# Nanobody variants against Immunity protein 53

The target is Immunity protein 53 from Eubacteriales.

Target sequence: MKDTKTEFYQAVSCGQEIEFSYNGKHYFESRDSNNDWYIYCEESKEKQRFISSNELLLHAKFADKNINDIWEDIIIDYIL

Starting nanobody, numbered sequentially along the chain: EVQLQASGGGLVQAGGSLRLSCAASRSIANFYILGWYRQAPGKQRELVASIIDRDITVYPDSVKGRFAISRDNAENTVYLQMNSLKPEDTAVYYCNTYSRSGEEFWGQGTQVTVSS

Folding the sequences together gives this model.
């Protein structure tokens, strides 16, 4: 099984759509354009927007934690 | 401030290889993301390889298996090894770094031309 961290970085950096779960909440990552990347939380209806995949990876928040602090708790549900 | 100098481009026959270098003016050991991008005339700039969080390498399908990104922290240099080159790889190649504080730095481009 590939490492969750590697799969997430690969999908986000290359513009793939990804569905994942953290702490019982369901998230969707995608982009609308090369300058408009987002993460959507189904439960809170909140959308976080970023100008690049690098900004998303650096700044996205999940209940006040950054993705790099929660890799062990992330479950990737689907990569398109 | 980080200054980046990309080099190693040139004209090469299809099937050939090139290695690009990107020399940084200071240490790159602790940068969050190091990357190579390319832009062909009339197209948008696209990622071709990156190193994320020190050691995770990422490649789009178009170059996976043919290109390899690496770094030498003692030389403050990022490399892109390009093998099995195709005419569609013709572009200006740019290196890029992203600090852990969110600062982004770009090098000047180096031209790669692949002839059939």
């Amino acid at each position: 099984m590939k490492d969750t961290k590697t799969e997430f970085y690969q999908a986000v950096s290359c513009g793939q759509e990804i569905e994942f779960s953290y702490n019982g909440k369901h998230y969707f990552e995608s982009r609308d354009s090369n300058n408009d990347w987002y993460i959507y939380c189904e439960e809170s209806k909140e959308k976080q927007r970023f100008i690049s995949s690098n900004e998303l990876l650096l700044h996205a928040k999940f209940a006040d934690k950054n993705i790099n602090d929660i890799w062990e708790d992330i479950i990737i549900d689907y990569i398109l | 401030e980080v200054q980046l100098q990309a080099s190693g481009g040139g004209l090469v026959q299809a099937g050939g290889s090139l290695r690009l270098s990107c020399a940084a003016s200071r240490s790159i050991a602790n940068f969050y993301i190091l990357g190579w991008y390319r832009q062909a005339p009339g197209k948008q700039r696209e990622l071709v390889a990156s190193i994320i969080d020190r050691d995770i390498t990422v490649y789009p399908d178009s170059v996976k298996g043919r290109f390899a990104i690496s770094r030498d922290n003692a030389e403050n240099t990022v490399y892109l090894q390009m093998n099995s080159l195709k005419p569609e790889d013709t572009a200006v190649y740019y290196c890029n770094t992203y600090s852990r504080s969110g600062e982004e730095f770009w090098g000047q481009g180096t031209q790669v031309t692949v002839s059939s």

All structures here are computed, and each change in binding reflects how a model rates the predicted interface, with nothing measured.

## CDR1 and CDR3 beside the target's N54 to L58

The first mutant swaps Y to F at position 32 in CDR1 and Y to L at position 98 in CDR3. Binder Y32 rests on target L57 and L58 and hydrogen-bonds to the L57 backbone and to N68. Binder Y98 lies against target N54, E55 and L58, with a hydrogen bond to E55.

The mutant is predicted to bind far more tightly and becomes the best design so far. F32 touches target Y9, L57, L58 and N68, L98 keeps N54 and L58, and framework Y37 gains a hydrogen bond to target N54. Nonpolar side chains may suit this leucine patch because they have no hydroxyl to strip of water, though the gain cannot be divided between the swaps.

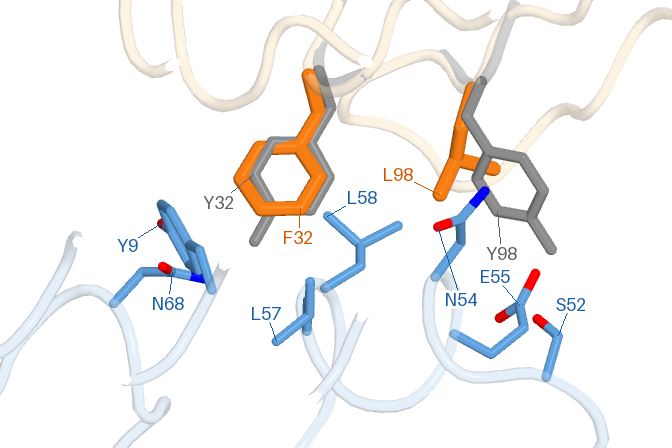
Y to F at position 32 and Y to L at position 98 near target Y9, N54, E55, L57, L58 and N68, with old side chains gray, new ones orange and target residues blue. These views use one predicted model apiece and draw its polar contacts as dashes; the text goes by what most predictions agree on, which may be fewer bonds.

Next come I to T at position 33, where the binder's isoleucine touches target N54, and R to I at position 100, where the arginine only grazes target L58. The ranking is about the same, so neither swap is kept. T33 adds a hydrogen bond to N54, and I100 stays peripheral. Binder L98 picks up target E55 while F32 loses N68, so small gains and losses may cancel.

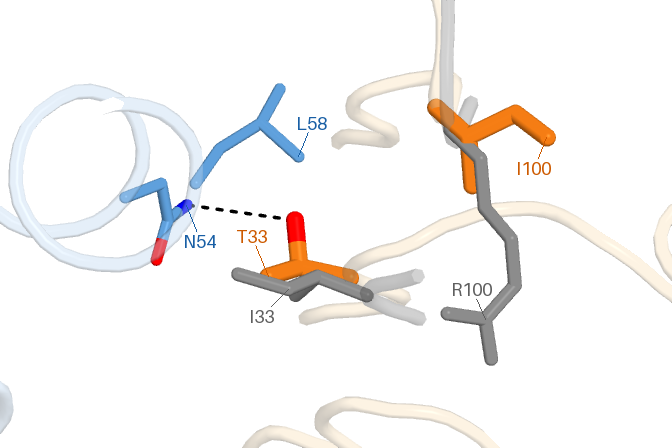
I to T at position 33 and R to I at position 100, with target N54 and L58.

Another mutant combines F to M at position 32 with T to L at position 57 in CDR2. Binder F32 sits against target Y9, L57, L58 and N68, whereas T57 just brushes target Q10. It ranks far worse than the best design so far and is dropped. The model cannot place it reliably, so its contacts are unknown. Flexible methionine may be a poor substitute for a flat ring.

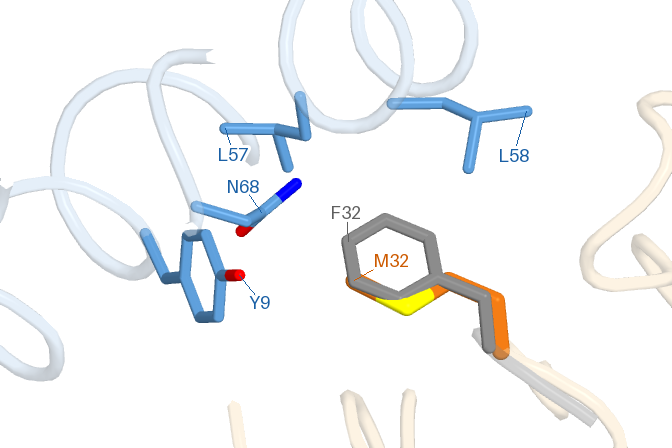
F to M at position 32, with target Y9, L57, L58 and N68.

## CDR2 near the target's Q10, with swaps in the other loops

T to L at position 57 is now paired with S to G at position 99. Binder T57 and S99 make only glancing contact with target Q10 and L58, respectively. This pair comes out behind in the prediction and is set aside. The contacts remain marginal and do not explain the loss, although glycine could loosen CDR3.

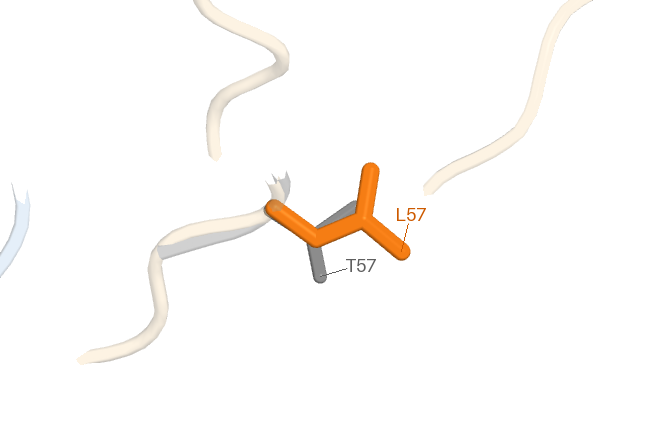
T to L at position 57, with no target residue close enough to be drawn.

F to Y at position 32 restores the hydroxyl on the ring facing the target's leucines, and V to L at position 58 enlarges a binder side chain resting on target Y9 and Q10. Predicted binding is far weaker, and both swaps are discarded. No dependable placement emerges. The hydroxyl may be unfavorable, the leucine may crowd the target helix, or both.

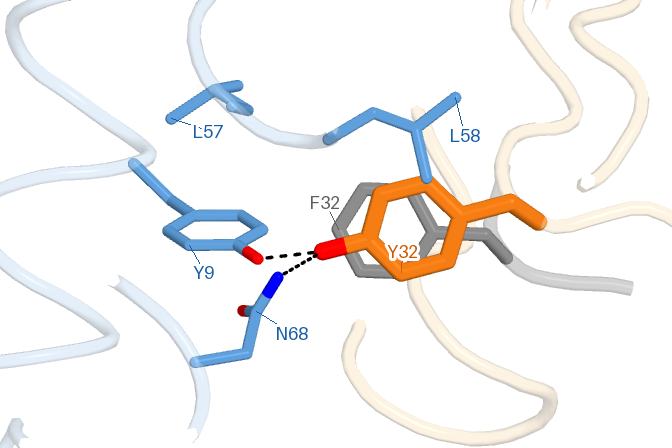
F to Y at position 32, with target Y9, L57, L58 and N68.

The following mutant carries V to K at position 58 and N to T at position 96. Binder V58 lies on target Y9 and Q10, and N96 in CDR3 scarcely reaches target N54. It falls far behind in the prediction and is not retained. Its position on the target is uncertain, but a long, charged lysine plausibly fits badly where a compact valine sat.

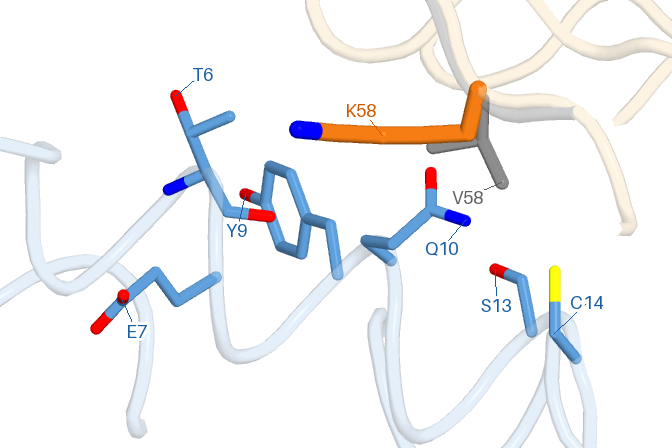
V to K at position 58, laid onto the earlier design's pose, with target T6, E7, Y9, Q10, S13 and C14.

## CDR3 around the target's L58

Two CDR3 swaps follow, R to W at position 100 and G to R at position 102. Binder R100 skims target L58, and G102 lies at the fringe of target E55, L58 and H59. The mutant ranks worse, leaving the best design so far unchanged.

W100 now touches target L58 and N68. R102 forms a salt bridge with E55, leans on L58 and H59, and hydrogen-bonds to H59. These added contacts do not account for a loss. One possibility is that the loop needs the backbone freedom of glycine.

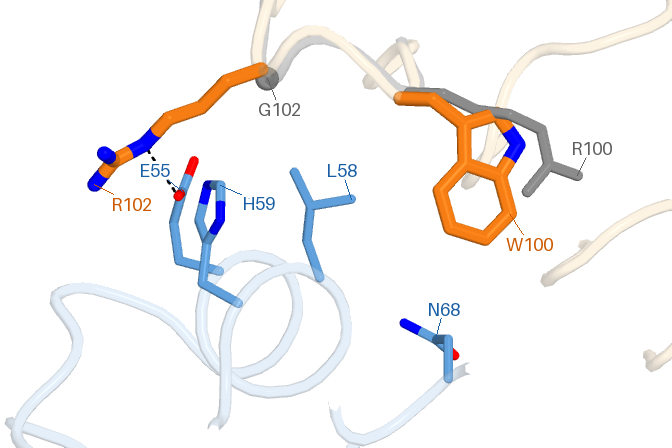
R to W at position 100 and G to R at position 102, with target E55, L58, H59 and N68.

F to Y at position 32 is next combined with S to L at position 99. Binder F32 contacts target Y9, L57, L58 and N68, while S99 hardly meets L58. The pair is predicted to bind far more weakly and is dropped.

Y32 regains its hydrogen bonds to the target's L57 backbone and N68 but lacks the Y9 contact. L99 stays marginal, and framework Q44 gains a contact with target N34. The result fits a preference for phenylalanine at position 32, although L99 may share responsibility.

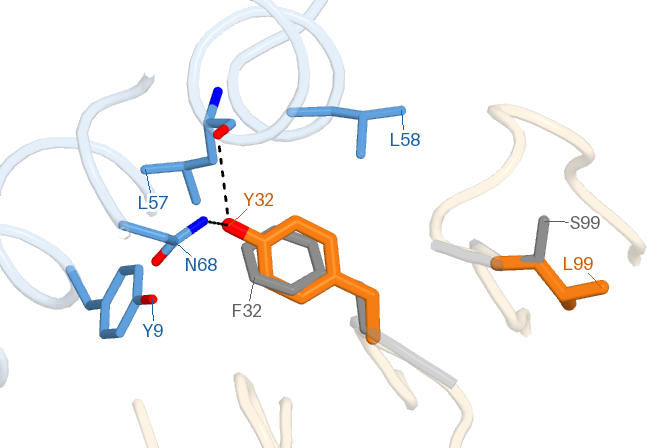
F to Y at position 32 and S to L at position 99, with target Y9, L57, L58 and N68.

## CDR2 along the target's K5 and Y9, with swaps in CDR3

The next mutant has D to Q at position 53 and R to L at position 100. Binder D53 forms a salt bridge with target K5 and touches Y9, while R100 is at the edge of target L58. It ranks far worse and is not carried forward. Q53 still touches Y9 and hydrogen-bonds to Y9 and N68, but the salt bridge is gone. With L100 remaining peripheral, the lost charge pair is the likelier cause.

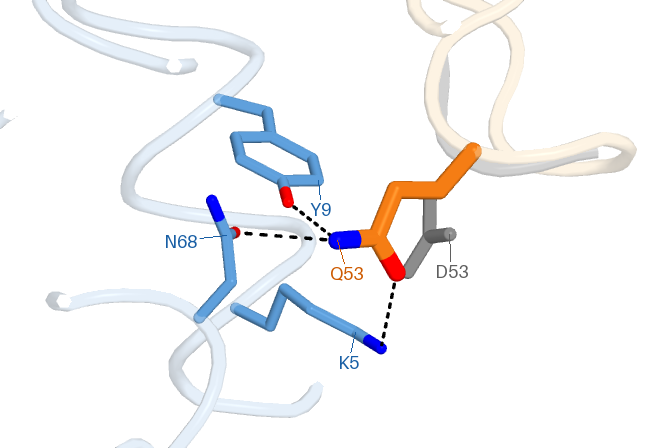
D to Q at position 53, with target K5, Y9 and N68.

I to V at position 52 shortens a binder side chain lying against target Y9, and E to H at position 104 replaces one that scarcely touches target N54. Together they come out far behind in the prediction, and neither is kept. V52 still meets Y9, and H104 gains a hydrogen bond to target E55. The contacts offer no clear explanation, though valine may cover the tyrosine less fully.

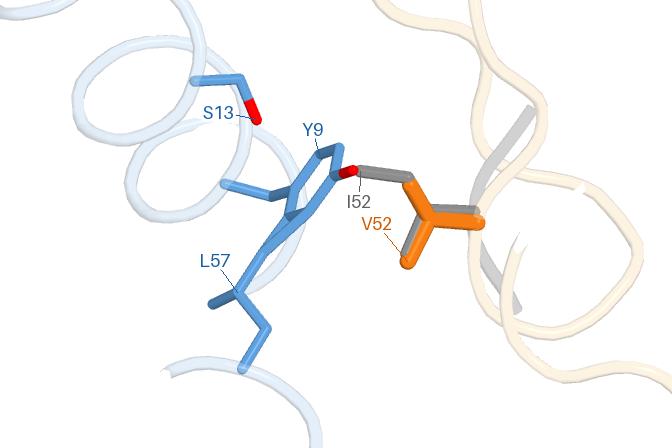
I to V at position 52, with target Y9, S13 and L57.

## The rim of the interface

R to Y at position 100 is tried with S to D at position 101. Binder R100 grazes target L58, and S101 has no steady contact with the target. Predicted binding is essentially unchanged, and the best design so far stands. Y100 only brushes L58, D101 makes no lasting contact, and binder F32 loses target N68. Both swapped side chains probably face mostly solvent, which would explain why the change in charge matters little.

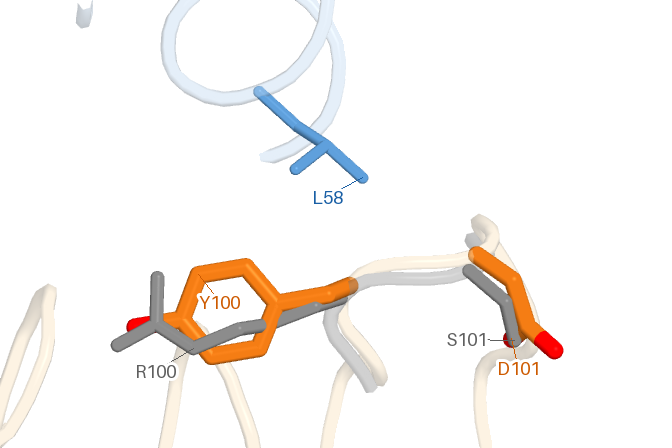
R to Y at position 100 and S to D at position 101, with target L58.

A conservative mutant swaps T to S at position 57 and R to K at position 100, binder sites that lightly touch target Q10 and L58, respectively. It comes out level in the prediction and is not adopted. Both contacts stay faint. Keeping a hydroxyl at one site and a positive charge at the other probably alters little that the target encounters.

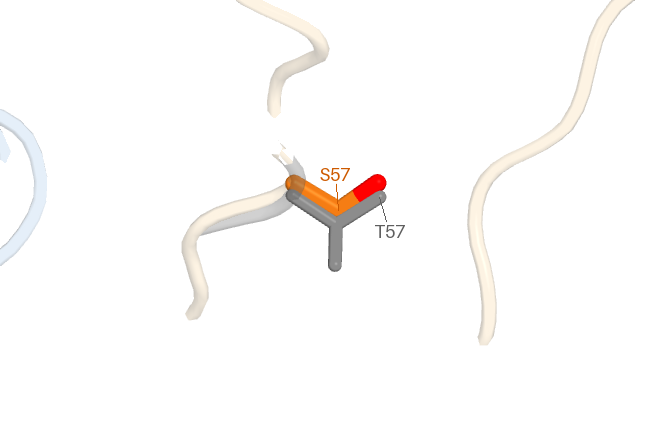
T to S at position 57, with no target residue close enough to be drawn.

## CDR2 on the target's first helix

D to L at position 53 is joined by V to Y at position 58. Binder D53 pairs with target K5 and touches Y9, and V58 rests on target Y9 and Q10. The mutant is predicted to bind far more weakly and is discarded. The model finds no trustworthy arrangement for the complex. Leucine cannot form the salt bridge and tyrosine may be too bulky, so either swap could disrupt this side of the interface.

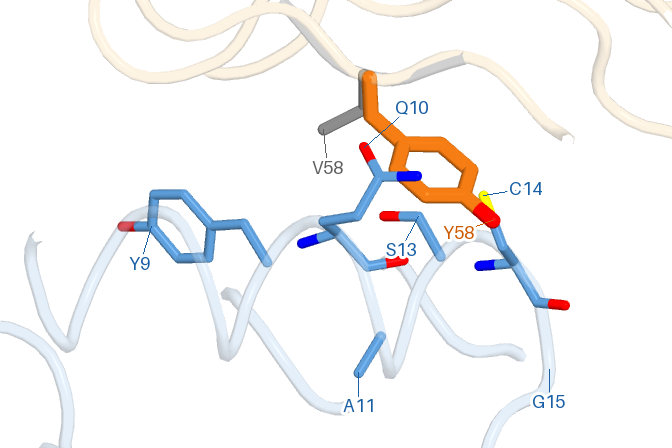
V to Y at position 58, laid onto the earlier design's pose, with target Y9, Q10, A11, S13, C14 and G15.

Y to T at position 59 is combined with S to G at position 99. Binder Y59 hydrogen-bonds to target Q10 through its backbone, and S99 skims target L58. The pair ranks worse and is left behind. T59 keeps the backbone bond and G99 stays marginal, so the contacts give no reason. Both mutants with G99 fall behind, which casts suspicion on the glycine without isolating it.

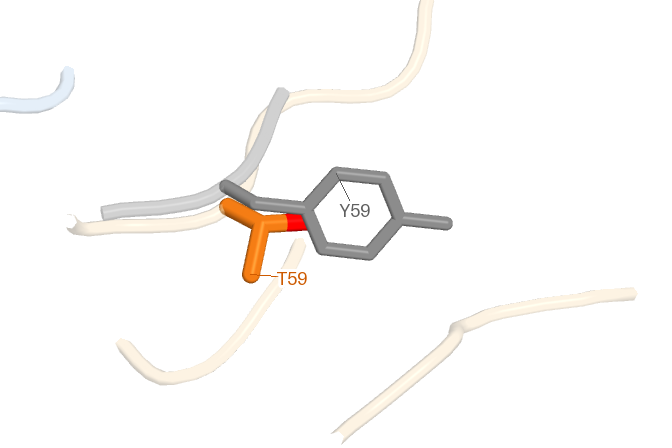
Y to T at position 59, with no target residue close enough to be drawn.

## Positions 32 and 53, with swaps in CDR3

This mutant pairs F to M at position 32 with R to W at position 100. Binder F32 reaches target Y9, L57, L58 and N68, while R100 only brushes L58. The prediction puts it far behind the best design so far, and it is dropped. M32 keeps only the two leucines, W100 touches L58 and N68, and binder D53 loses target Y9. Poorer coverage of Y9 may contribute, although both swaps have also appeared separately in pairs that rank worse.

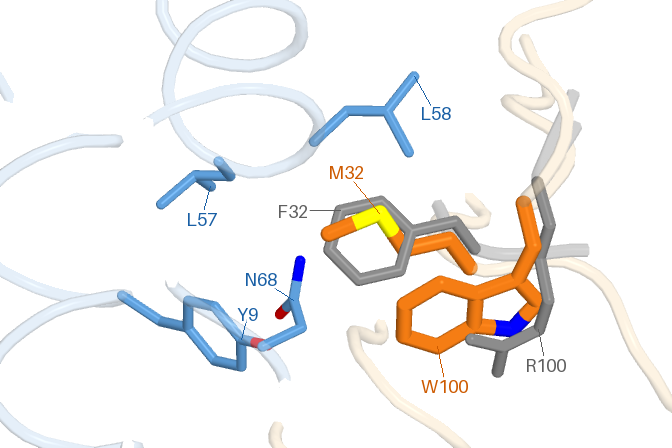
F to M at position 32 and R to W at position 100, with target Y9, L57, L58 and N68.

D to E at position 53 lengthens the binder acid that pairs with target K5 and touches Y9. It comes with S to K at position 99, where the serine grazes target L58. This mutant ranks far worse, and neither swap is kept.

E53 retains the salt bridge and hydrogen-bonds to Y9, while K99 stays peripheral. Binder I56 loses target T6, F32 loses N68, and Q44 gains N34. The longer acid may shift CDR2, or CDR3 may tolerate the loss of serine poorly.

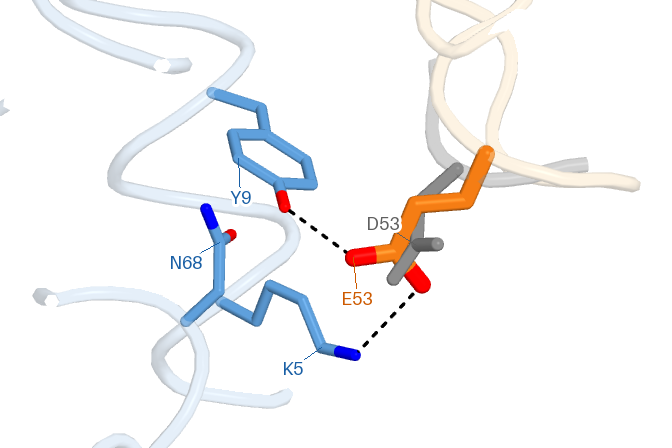
D to E at position 53, with target K5, Y9 and N68.

F to R at position 32 replaces the binder ring set against target Y9, L57, L58 and N68, and R to S at position 100 shortens a side chain at the edge of L58. Binding is predicted to be far weaker, so the best design so far stays. The mutant cannot be positioned with confidence. Because position 100 accepts several other residues, a charge placed against the target's leucines is the likelier problem.

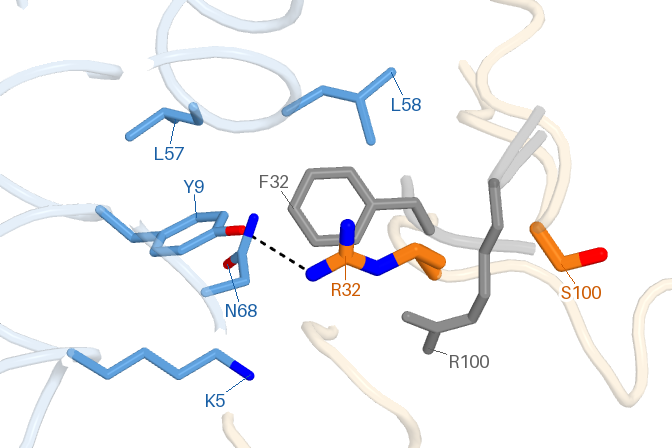
F to R at position 32 and R to S at position 100, with target K5, Y9, L57, L58 and N68.

## Beside the target's N54 and Q10

I to V at position 33 is paired with Y to R at position 59. Binder I33 touches target N54, and the backbone of Y59 hydrogen-bonds to target Q10. The mutant comes out ahead in the prediction and becomes the best design so far.

V33 and R59 preserve those contacts, while binder V58 gains target S13 and F32 loses N68. CDR2 may settle more closely on the helix, but the contacts do not show which swap is responsible.

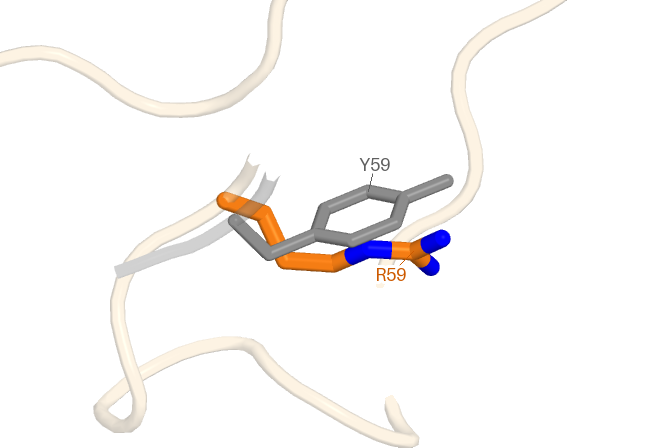
Y to R at position 59, with no target residue close enough to be drawn.

## What the predictions favor

The best design overall carries F32, V33, R59 and L98. It is predicted to bind far more tightly than the starting nanobody, with a confidently modelled interface.

Its sequence is: EVQLQASGGGLVQAGGSLRLSCAASRSIANFFVLGWYRQAPGKQRELVASIIDRDITVRPDSVKGRFAISRDNAENTVYLQMNSLKPEDTAVYYCNTLSRSGEEFWGQGTQVTVSS

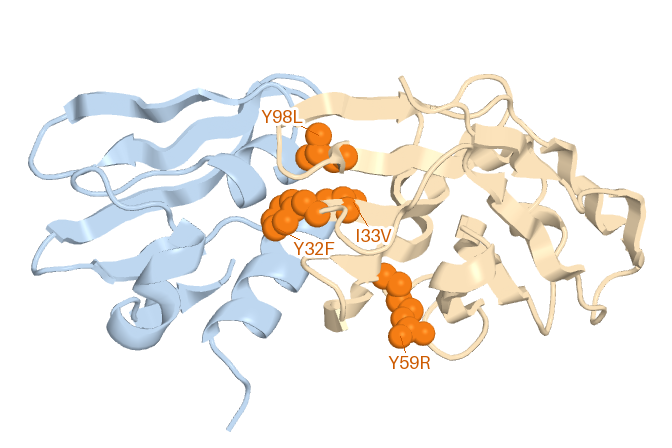
The whole final complex, with the target pale blue, the binder pale orange and side chains that differ from the start as orange spheres.

Because every mutant carries two swaps, preferences at single positions are inferences. Against the target's L57 and L58, the predictions favor nonpolar side chains: phenylalanine at binder position 32, with leucine at 98 covering L58 and N54. Binder V33 also touches target N54, while framework Y37 and Q44 hydrogen-bond to target N54 and N34, respectively.

Along the target's first helix, they favor a short acid at binder position 53 to pair with K5, isoleucines at 52 and 56 against Y9, and a compact valine at 58 against Y9, Q10 and S13. Binder position 59 holds target Q10 through its backbone and accommodates arginine, and framework L47 rests on target S13.

The predictions argue against Y, M or R at binder position 32, larger residues at 58, and replacing D53 or S99. Swaps at 52, 102 and 104 also appear only in mutants that rank worse. Positions 100 and 101 tolerate some variation without evident gain, though both mutants with W100 fall behind. Added hydrogen bonds and salt bridges do not by themselves improve predicted binding, which appears to depend more on a close fit around the target's Y9 and its leucine patch.